Student: The target is an HTH domain protein: MVSDPASSEDSPSLQNVLDALDDANCRAILRETAEPMTANELIDACDIPKSTLYRKLELLSRASLVREQDTINPGGGRTTRYERDFDDVTISMDDEDDLSVAVKRPPRSPDERLEDIWSKMGDEL

The starting minibinder is: QELYKGKRKYFEIYKRYDKQGNLGHTWIIDYYEDGTKVSTLRRKNNTVAIILYPDGTYEFIRLN

Co-folded model of the target and the binder:
Amino acid sequence: MVSDPASSEDSPSLQNVLDALDDANCRAILRETAEPMTANELIDACDIPKSTLYRKLELLSRASLVREQDTINPGGGRTTRYERDFDDVTISMDDEDDLSVAVKRPPRSPDERLEDIWSKMGDEL
Amino acid sequence: QELYKGKRKYFEIYKRYDKQGNLGHTWIIDYYEDGTKVSTLRRKNNTVAIILYPDGTYEFIRLN
């Protein structure tokens, strides 16, 4: 695996990952965010109150399982979307006999050429 | 800092948080009207960018 030069700084805490994945609303949000979704779309898709959605998005973000995507248009309009930010979560016993977590990340950019270039830069970053 | 002298159509910002709940890194993609894209990775002590031209050639820039 070519290492993602940004991902080593983004390792989540085991407890945050476990707390998020134990939560039914967090799991529902993860099911709905294979593609970027606005908060309003998630409220509708998950059938949860707005305040609950934002609390769960905070849990997922602290667990590094969801990322924020902002699009800023020429007229100044801002749209925020949330997207699932992992392909796999692996929990293992490490060499010190402690539980550890590893997260496999999806591509950082939807643009295939940019992602290819970033992947080639890994060792030089 | 402006890395490319062109008319920007829009840009996207992607954020990933660290285990302390602070912003860990930010990916910015600027889309220009001529087809040029500028992709910036901002981390705690390191900011780098790629200017991707419409013909597929690119420049890598270390900003700090």
């Amino acid at each position: 695996m070519v290492s993602d030069p940004a991902s080593s700084e983004d390792s989540p805490s085991l407890q945050n990952v476990l707390d998020a994945l134990d939560d039914a609303n967090c799991r529902a949000i993860l099911r709905e965010t294979a593609e970027p979704m606005t908060a309003n779309e998630l409220i509708d898709a998950c059938d949860i109150p707005k305040s609950t959605l934002y609390r769960k998005l905070e849990l997922l973000s602290r667990a590094s399982l969801v990322r924020e995507q902002d699009t800023i248009n020429p007229g100044g309009g801002r749209t925020t979307r949330y997207e699932r930010d992992f392909d796999d979560v692996t929990i293992s016993m490490d060499d010190e006999d402690d539980l550890s977590v590893a997260v496999k990340r999806p591509p950082r950019s939807p643009d295939e050429r940019l992602e290819d270039i970033w992947s080639k830069m890994g060792d030089e970053l | 800092q402006e890395l490319y002298k062109g008319k920007r159509k829009y840009f996207e910002i992607y954020k990933r948080y660290d285990k302390q709940g602070n912003l860990g890194h930010t990916w910015i993609i600027d889309y220009y009207e001529d087809g040029t894209k500028v992709s910036t990775l901002r981390r705690k002590n390191n900011t780098v960018a790629i200017i991707l031209y419409p013909d597929g050639t690119y420049e890598f820039i270390r900003l700090n």

Every structure and binding effect discussed here is predicted by computation, not measured.

How does the binder edit I50Y, in strand 4, fare?

Tutor: It ranks far worse. I50 rests against target I117 and W118, and the mutant cannot be placed reliably. Tyrosine is probably too bulky for that spot.

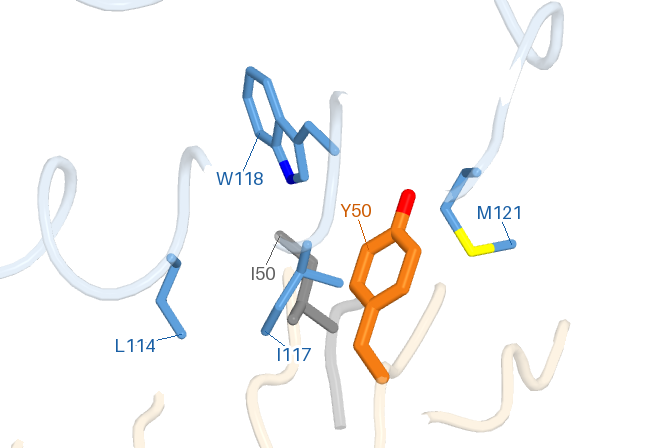
I50Y near target L114, I117, W118 and M121, with the old side chain gray, the new one orange and target residues blue. The close-ups each come from a single predicted structure, whose polar contacts are dashed; only those that persist from model to model count as bonds in the text.

Student: What about R16K/R62K, in strands 1 and 5?

Tutor: The pair underperforms in silico. Position 16 trades its salt bridge with target D85 for contact with target D10, and position 62 loses its hydrogen bond to target E124. Strand 1 also slips, so binder K9 replaces F11 in pairing with target I72. Neither edit can be blamed alone.

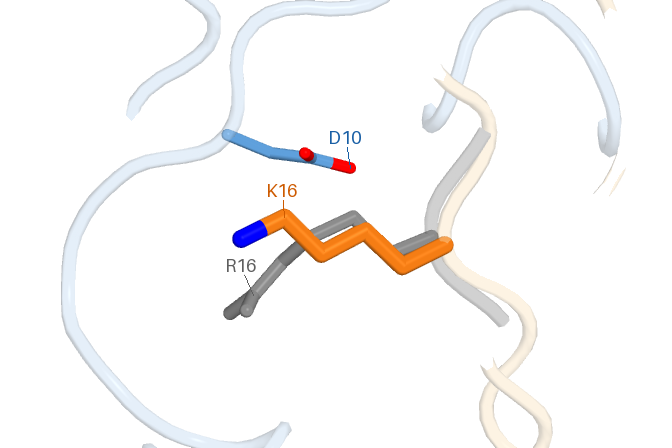
R16K near target D10, with the old binder laid onto the new pose.

Student: And K37H, in strand 3?

Tutor: Predicted binding is reduced. K37 lies against target L114 and forms a salt bridge with target D111, while the mutant's placement is uncertain. Histidine, shorter and mostly neutral, probably cannot replace that bridge.

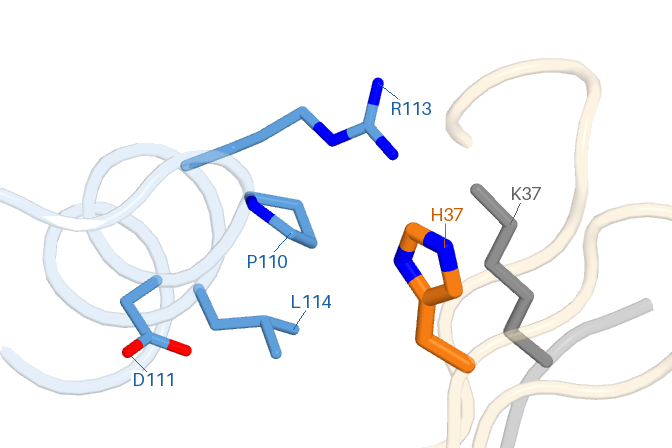
K37H beside target D111 and L114.

Student: What does Y17M do in strand 1?

Tutor: It ranks about the same. Both side chains contact target S61, so the ring seems dispensable here. Ties are not carried forward.

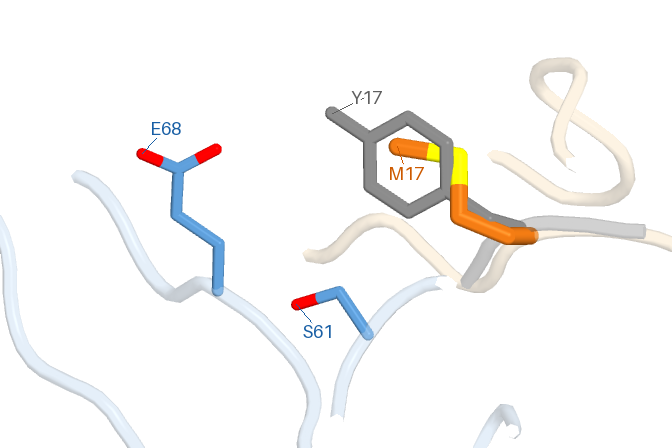
Y17M with target S61 and E68.

Student: How about N46I, in strand 4?

Tutor: Predicted binding is essentially unchanged. N46 only grazes target L125, and isoleucine finds no lasting partner, which suggests a peripheral position.

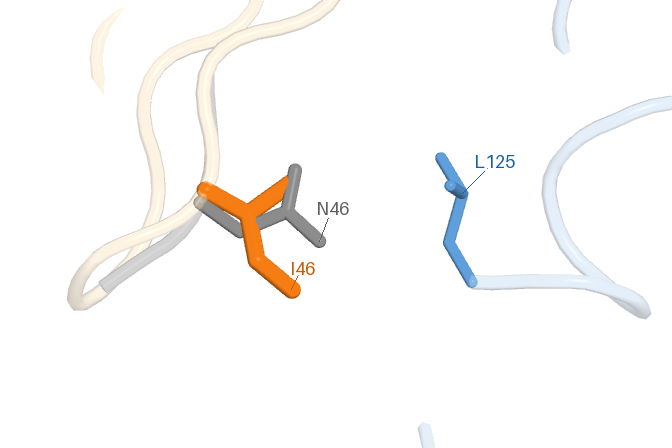
N46I near target L125.

Student: And L52Q, in the same strand?

Tutor: It is far inferior by the score. L52 nestles against target R113 and L114, and with glutamine no dependable pose emerges. A polar amide probably suits this greasy contact poorly.

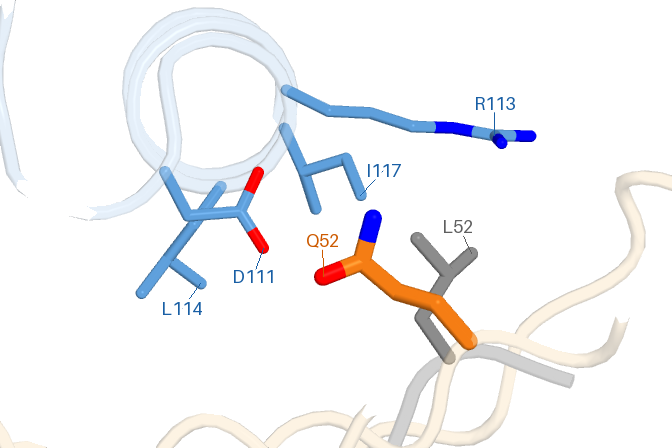
L52Q with target R113, L114 and I117.

Student: What happens with R43K, in strand 3?

Tutor: It ranks about level with the parent sequence. Arginine merely brushes target L125, and lysine keeps the charge without a steady contact, so little seems at stake.

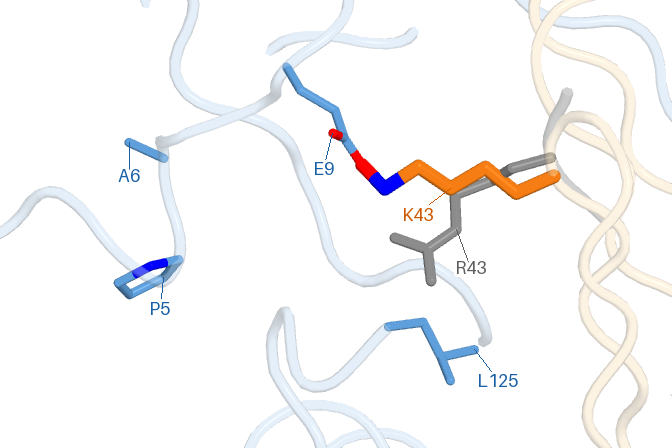
R43K near target E9 and L125.

Student: And W27E/L41R, in strands 2 and 3?

Tutor: This mutant underperforms badly in silico. Both original residues touch target W118, and W27 also meets target R108. The mutant has no trustworthy pose, plausibly because hydrophobic cover around W118 is lost, though the two effects cannot be separated.

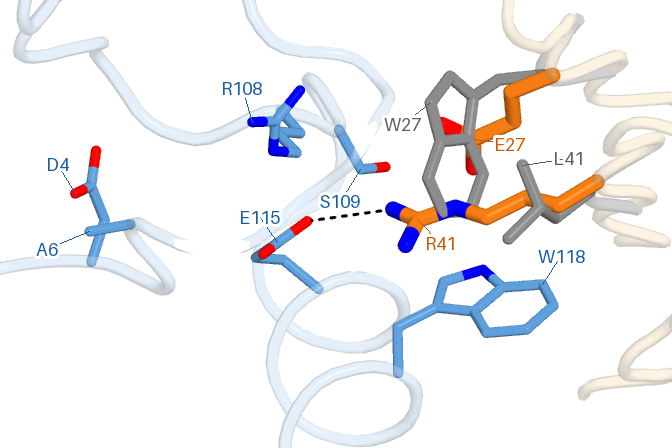
W27E/L41R with target R108, E115 and W118.

Student: How does F11A, in strand 1, compare?

Tutor: It ranks better and becomes the parent sequence. Alanine keeps both the backbone hydrogen bond and the packing with target I72, so the ring appears unnecessary. Elsewhere, binder Y17 gains contact with target E68, while binder Y10 and E12 lose theirs with target T71. The smaller residue may let the strand settle differently.

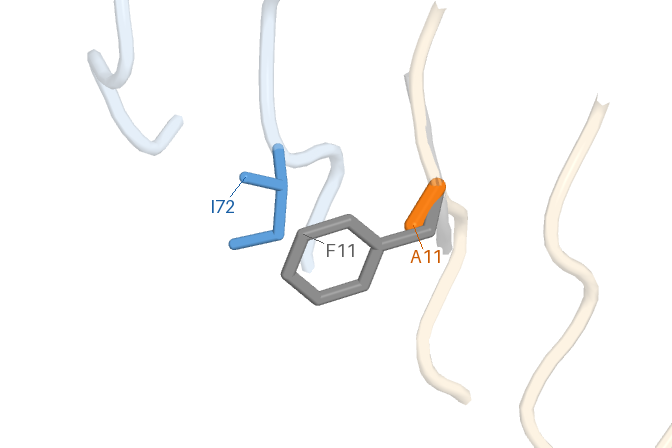
F11A beside target I72.

Student: What about E12I, next door?

Tutor: Predicted binding is improved, and the edit is kept. Glutamate only skims target Q69, D70 and T71, whereas isoleucine sits against Q69. Its branched side chain also favors strand geometry, which may steady the backbone pairing.

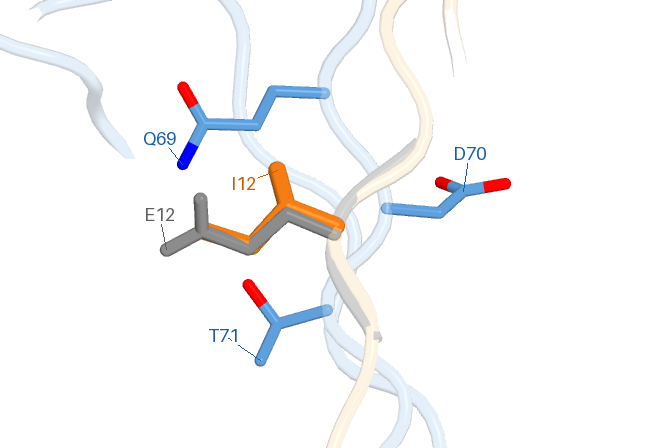
E12I with target Q69, D70 and T71.

Student: And R43P, in strand 3?

Tutor: It ranks far worse. In this parent sequence, R43 touches target L125 and hydrogen-bonds to its backbone; proline does neither. Since lysine was tolerated earlier without a steady contact, the likelier cause is proline distorting the strand.

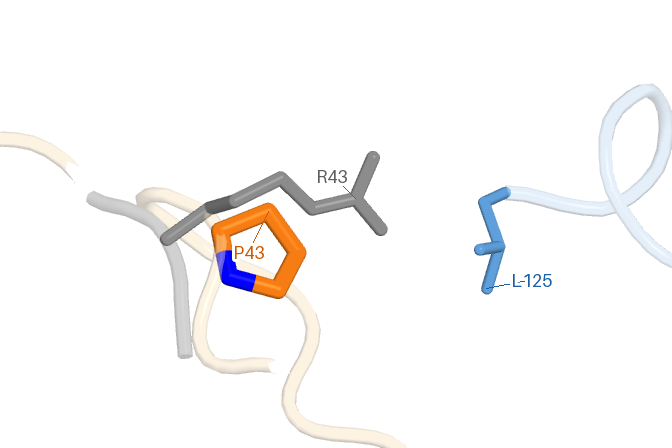
R43P near target L125.

Student: What does Y14E do in strand 1?

Tutor: Predicted binding is greatly reduced. Tyrosine spans target R67, Q69 and S109. Glutamate gains salt bridges with target R67 and R108 but loses the other contacts, and binder K15 loses its bridge to target D70. Broad packing apparently matters more here than charge pairing.

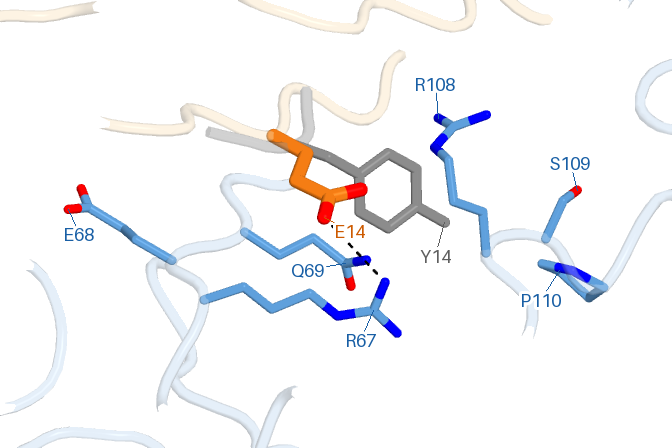
Y14E among target R67, Q69, R108 and S109.

Student: And its neighbor, K15W?

Tutor: It is inferior by the score. The backbone still pairs with target E68, but the salt bridge to target D70 becomes a hydrogen bond. That loss seems to outweigh removing a positive charge near target R78.

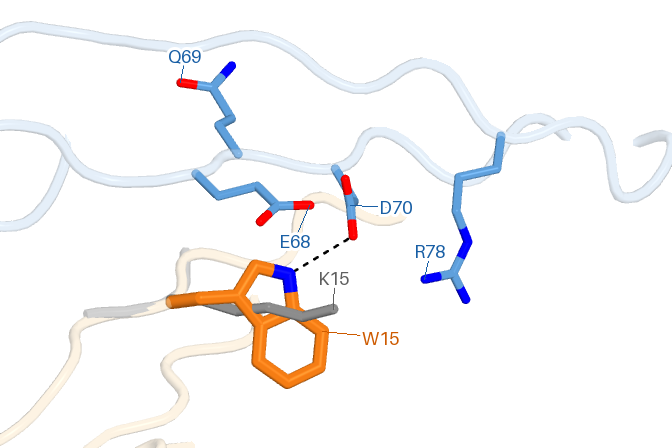
K15W with target E68, D70 and R78.

Student: How about G21D/G56L, in a loop and strand 5?

Tutor: The pair ranks far worse, and its position on the target is unresolved. G21 hardly reaches target R62, but the G56 backbone hydrogen-bonds to target R113. Leucine may crowd that site or strain the backbone, although G21D could contribute too.

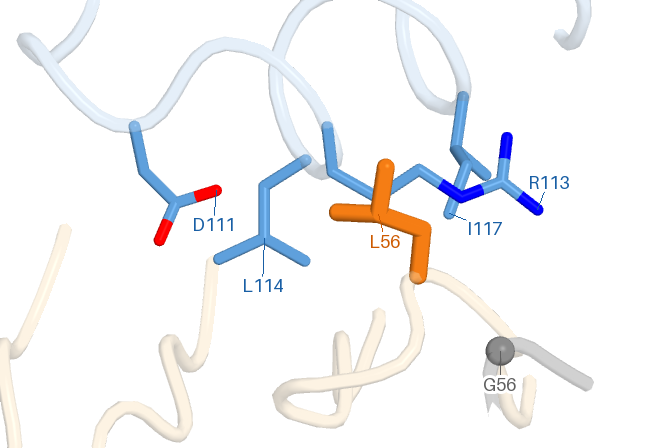
G56L near target D111, R113, L114 and I117, with the mutant laid onto the earlier design's pose.

Student: And Q20Y/L41E, in a loop and strand 3?

Tutor: This mutant outperforms the parent sequence in silico and replaces it. Y20 retains the backbone hydrogen bond to target R62, and E41 lies against target W118 as leucine does. These contacts do not explain the gain, and neither edit earns sole credit.

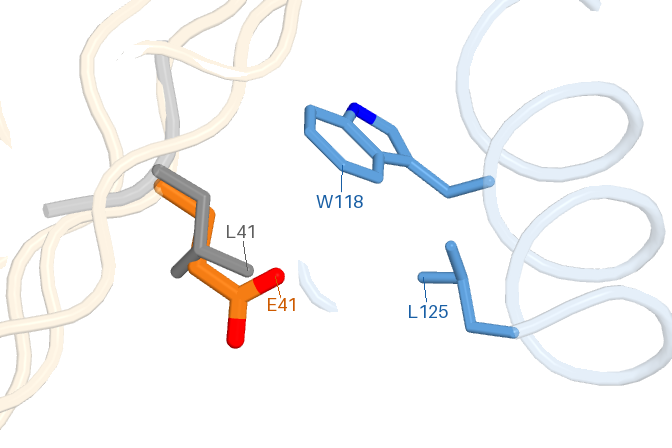
L41E beside target W118 and L125.

Student: What about K19D, in the loop after strand 1?

Tutor: It is comparable by the score, so K19 stays. Aspartate keeps the contact with target S13, hydrogen-bonds to its backbone and reaches target P12, yet these additions bring no clear predicted benefit.

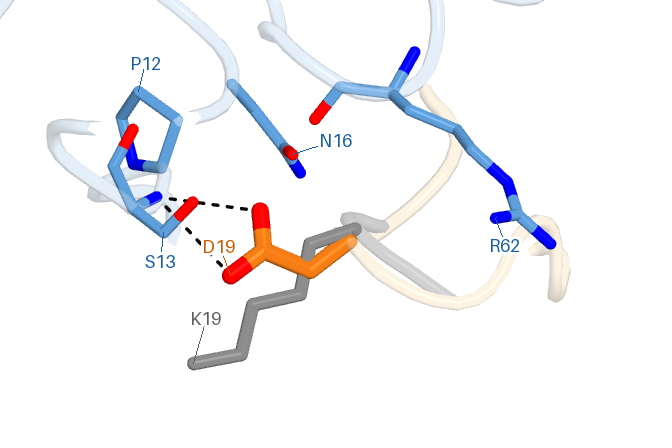
K19D near target P12 and S13.

Student: How does R16Q, in strand 1, fare?

Tutor: It underperforms heavily in silico. Arginine forms a salt bridge with target D85 and leans on target R105, while glutamine scarcely reaches either. Those interactions appear worth the repulsion from target R67 and R105, which also fits the mutant containing R16K.

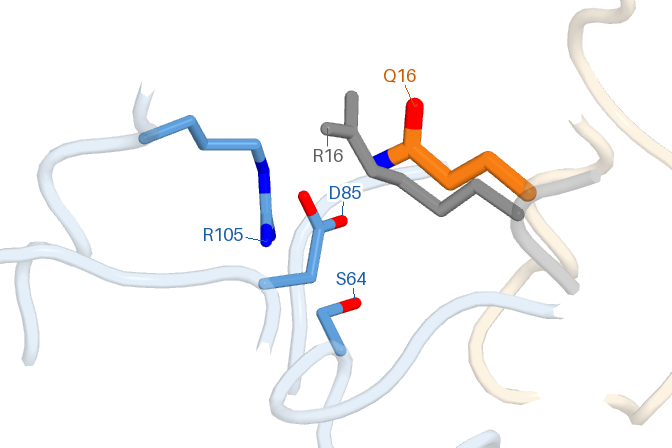
R16Q with target S64, D85 and R105.

Student: And G21L/R43S, in a loop and strand 3?

Tutor: Predicted binding is reduced. Neither new residue holds a target contact, and the salt bridge that R43 now makes with target D10 disappears. That loss, or giving up a flexible loop glycine, could be responsible.

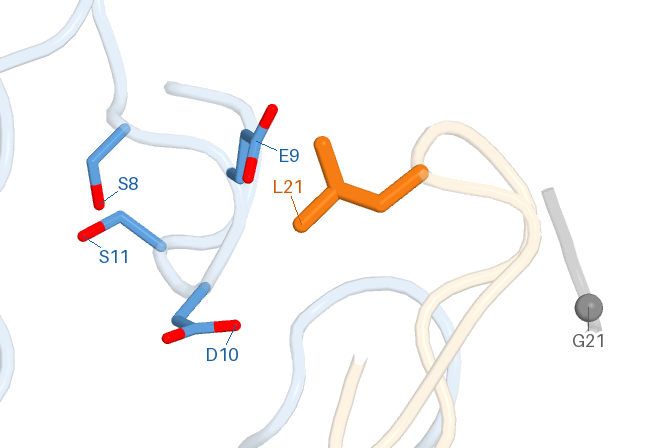
G21L near target S8, E9, D10 and S11, with the old binder laid onto the new pose.

Student: What does the loop edit D18E do?

Tutor: It ranks worse. Aspartate makes only glancing contact with target S61 and R62. The longer glutamate meets target E9 and approaches target D10, where like charges probably repel.

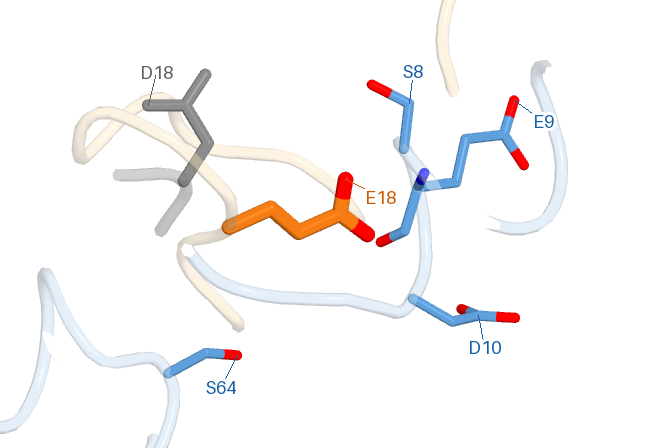
D18E with target E9, D10 and S64.

Student: Which design is best overall?

Tutor: The one carrying F11A/E12I/Q20Y/L41E, which ranks far better than the start and has a confidently predicted interface: QELYKGKRKYAIIYKRYDKYGNLGHTWIIDYYEDGTKVSTERRKNNTVAIILYPDGTYEFIRLN

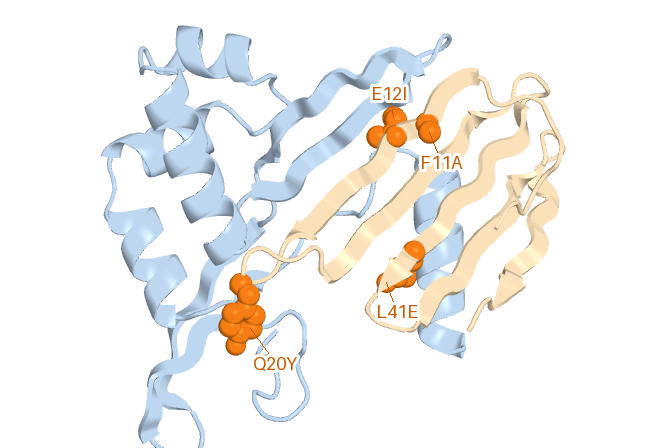
The whole final complex, with the target pale blue, the binder pale orange and side chains that differ from the start as orange spheres.

Student: So what does this target want from a binder?

Tutor: The predictions favor a strand whose backbone at positions 11, 13 and 15 pairs with target I72, D70 and E68. Along it, they prefer small alanine at 11, branched isoleucine at 12 and a broad aromatic at 14, with K15 and R16 reaching target D70 and D85.

They also favor a largely hydrophobic sheet face against the target helix bearing L114, I117 and W118. Binder I50 and L52 supply aliphatic packing, and K37 bridges to target D111 alongside. Binder W27 and G56 look worth keeping, though that evidence comes from paired edits, and position 41 accepts glutamate, at least together with Y20.

On the binder, the predictions disfavor a bulky ring at 50, a polar residue at 52, proline at 43, glutamate at 14 or 18, and loss of positive charge at 15, 16 or 37.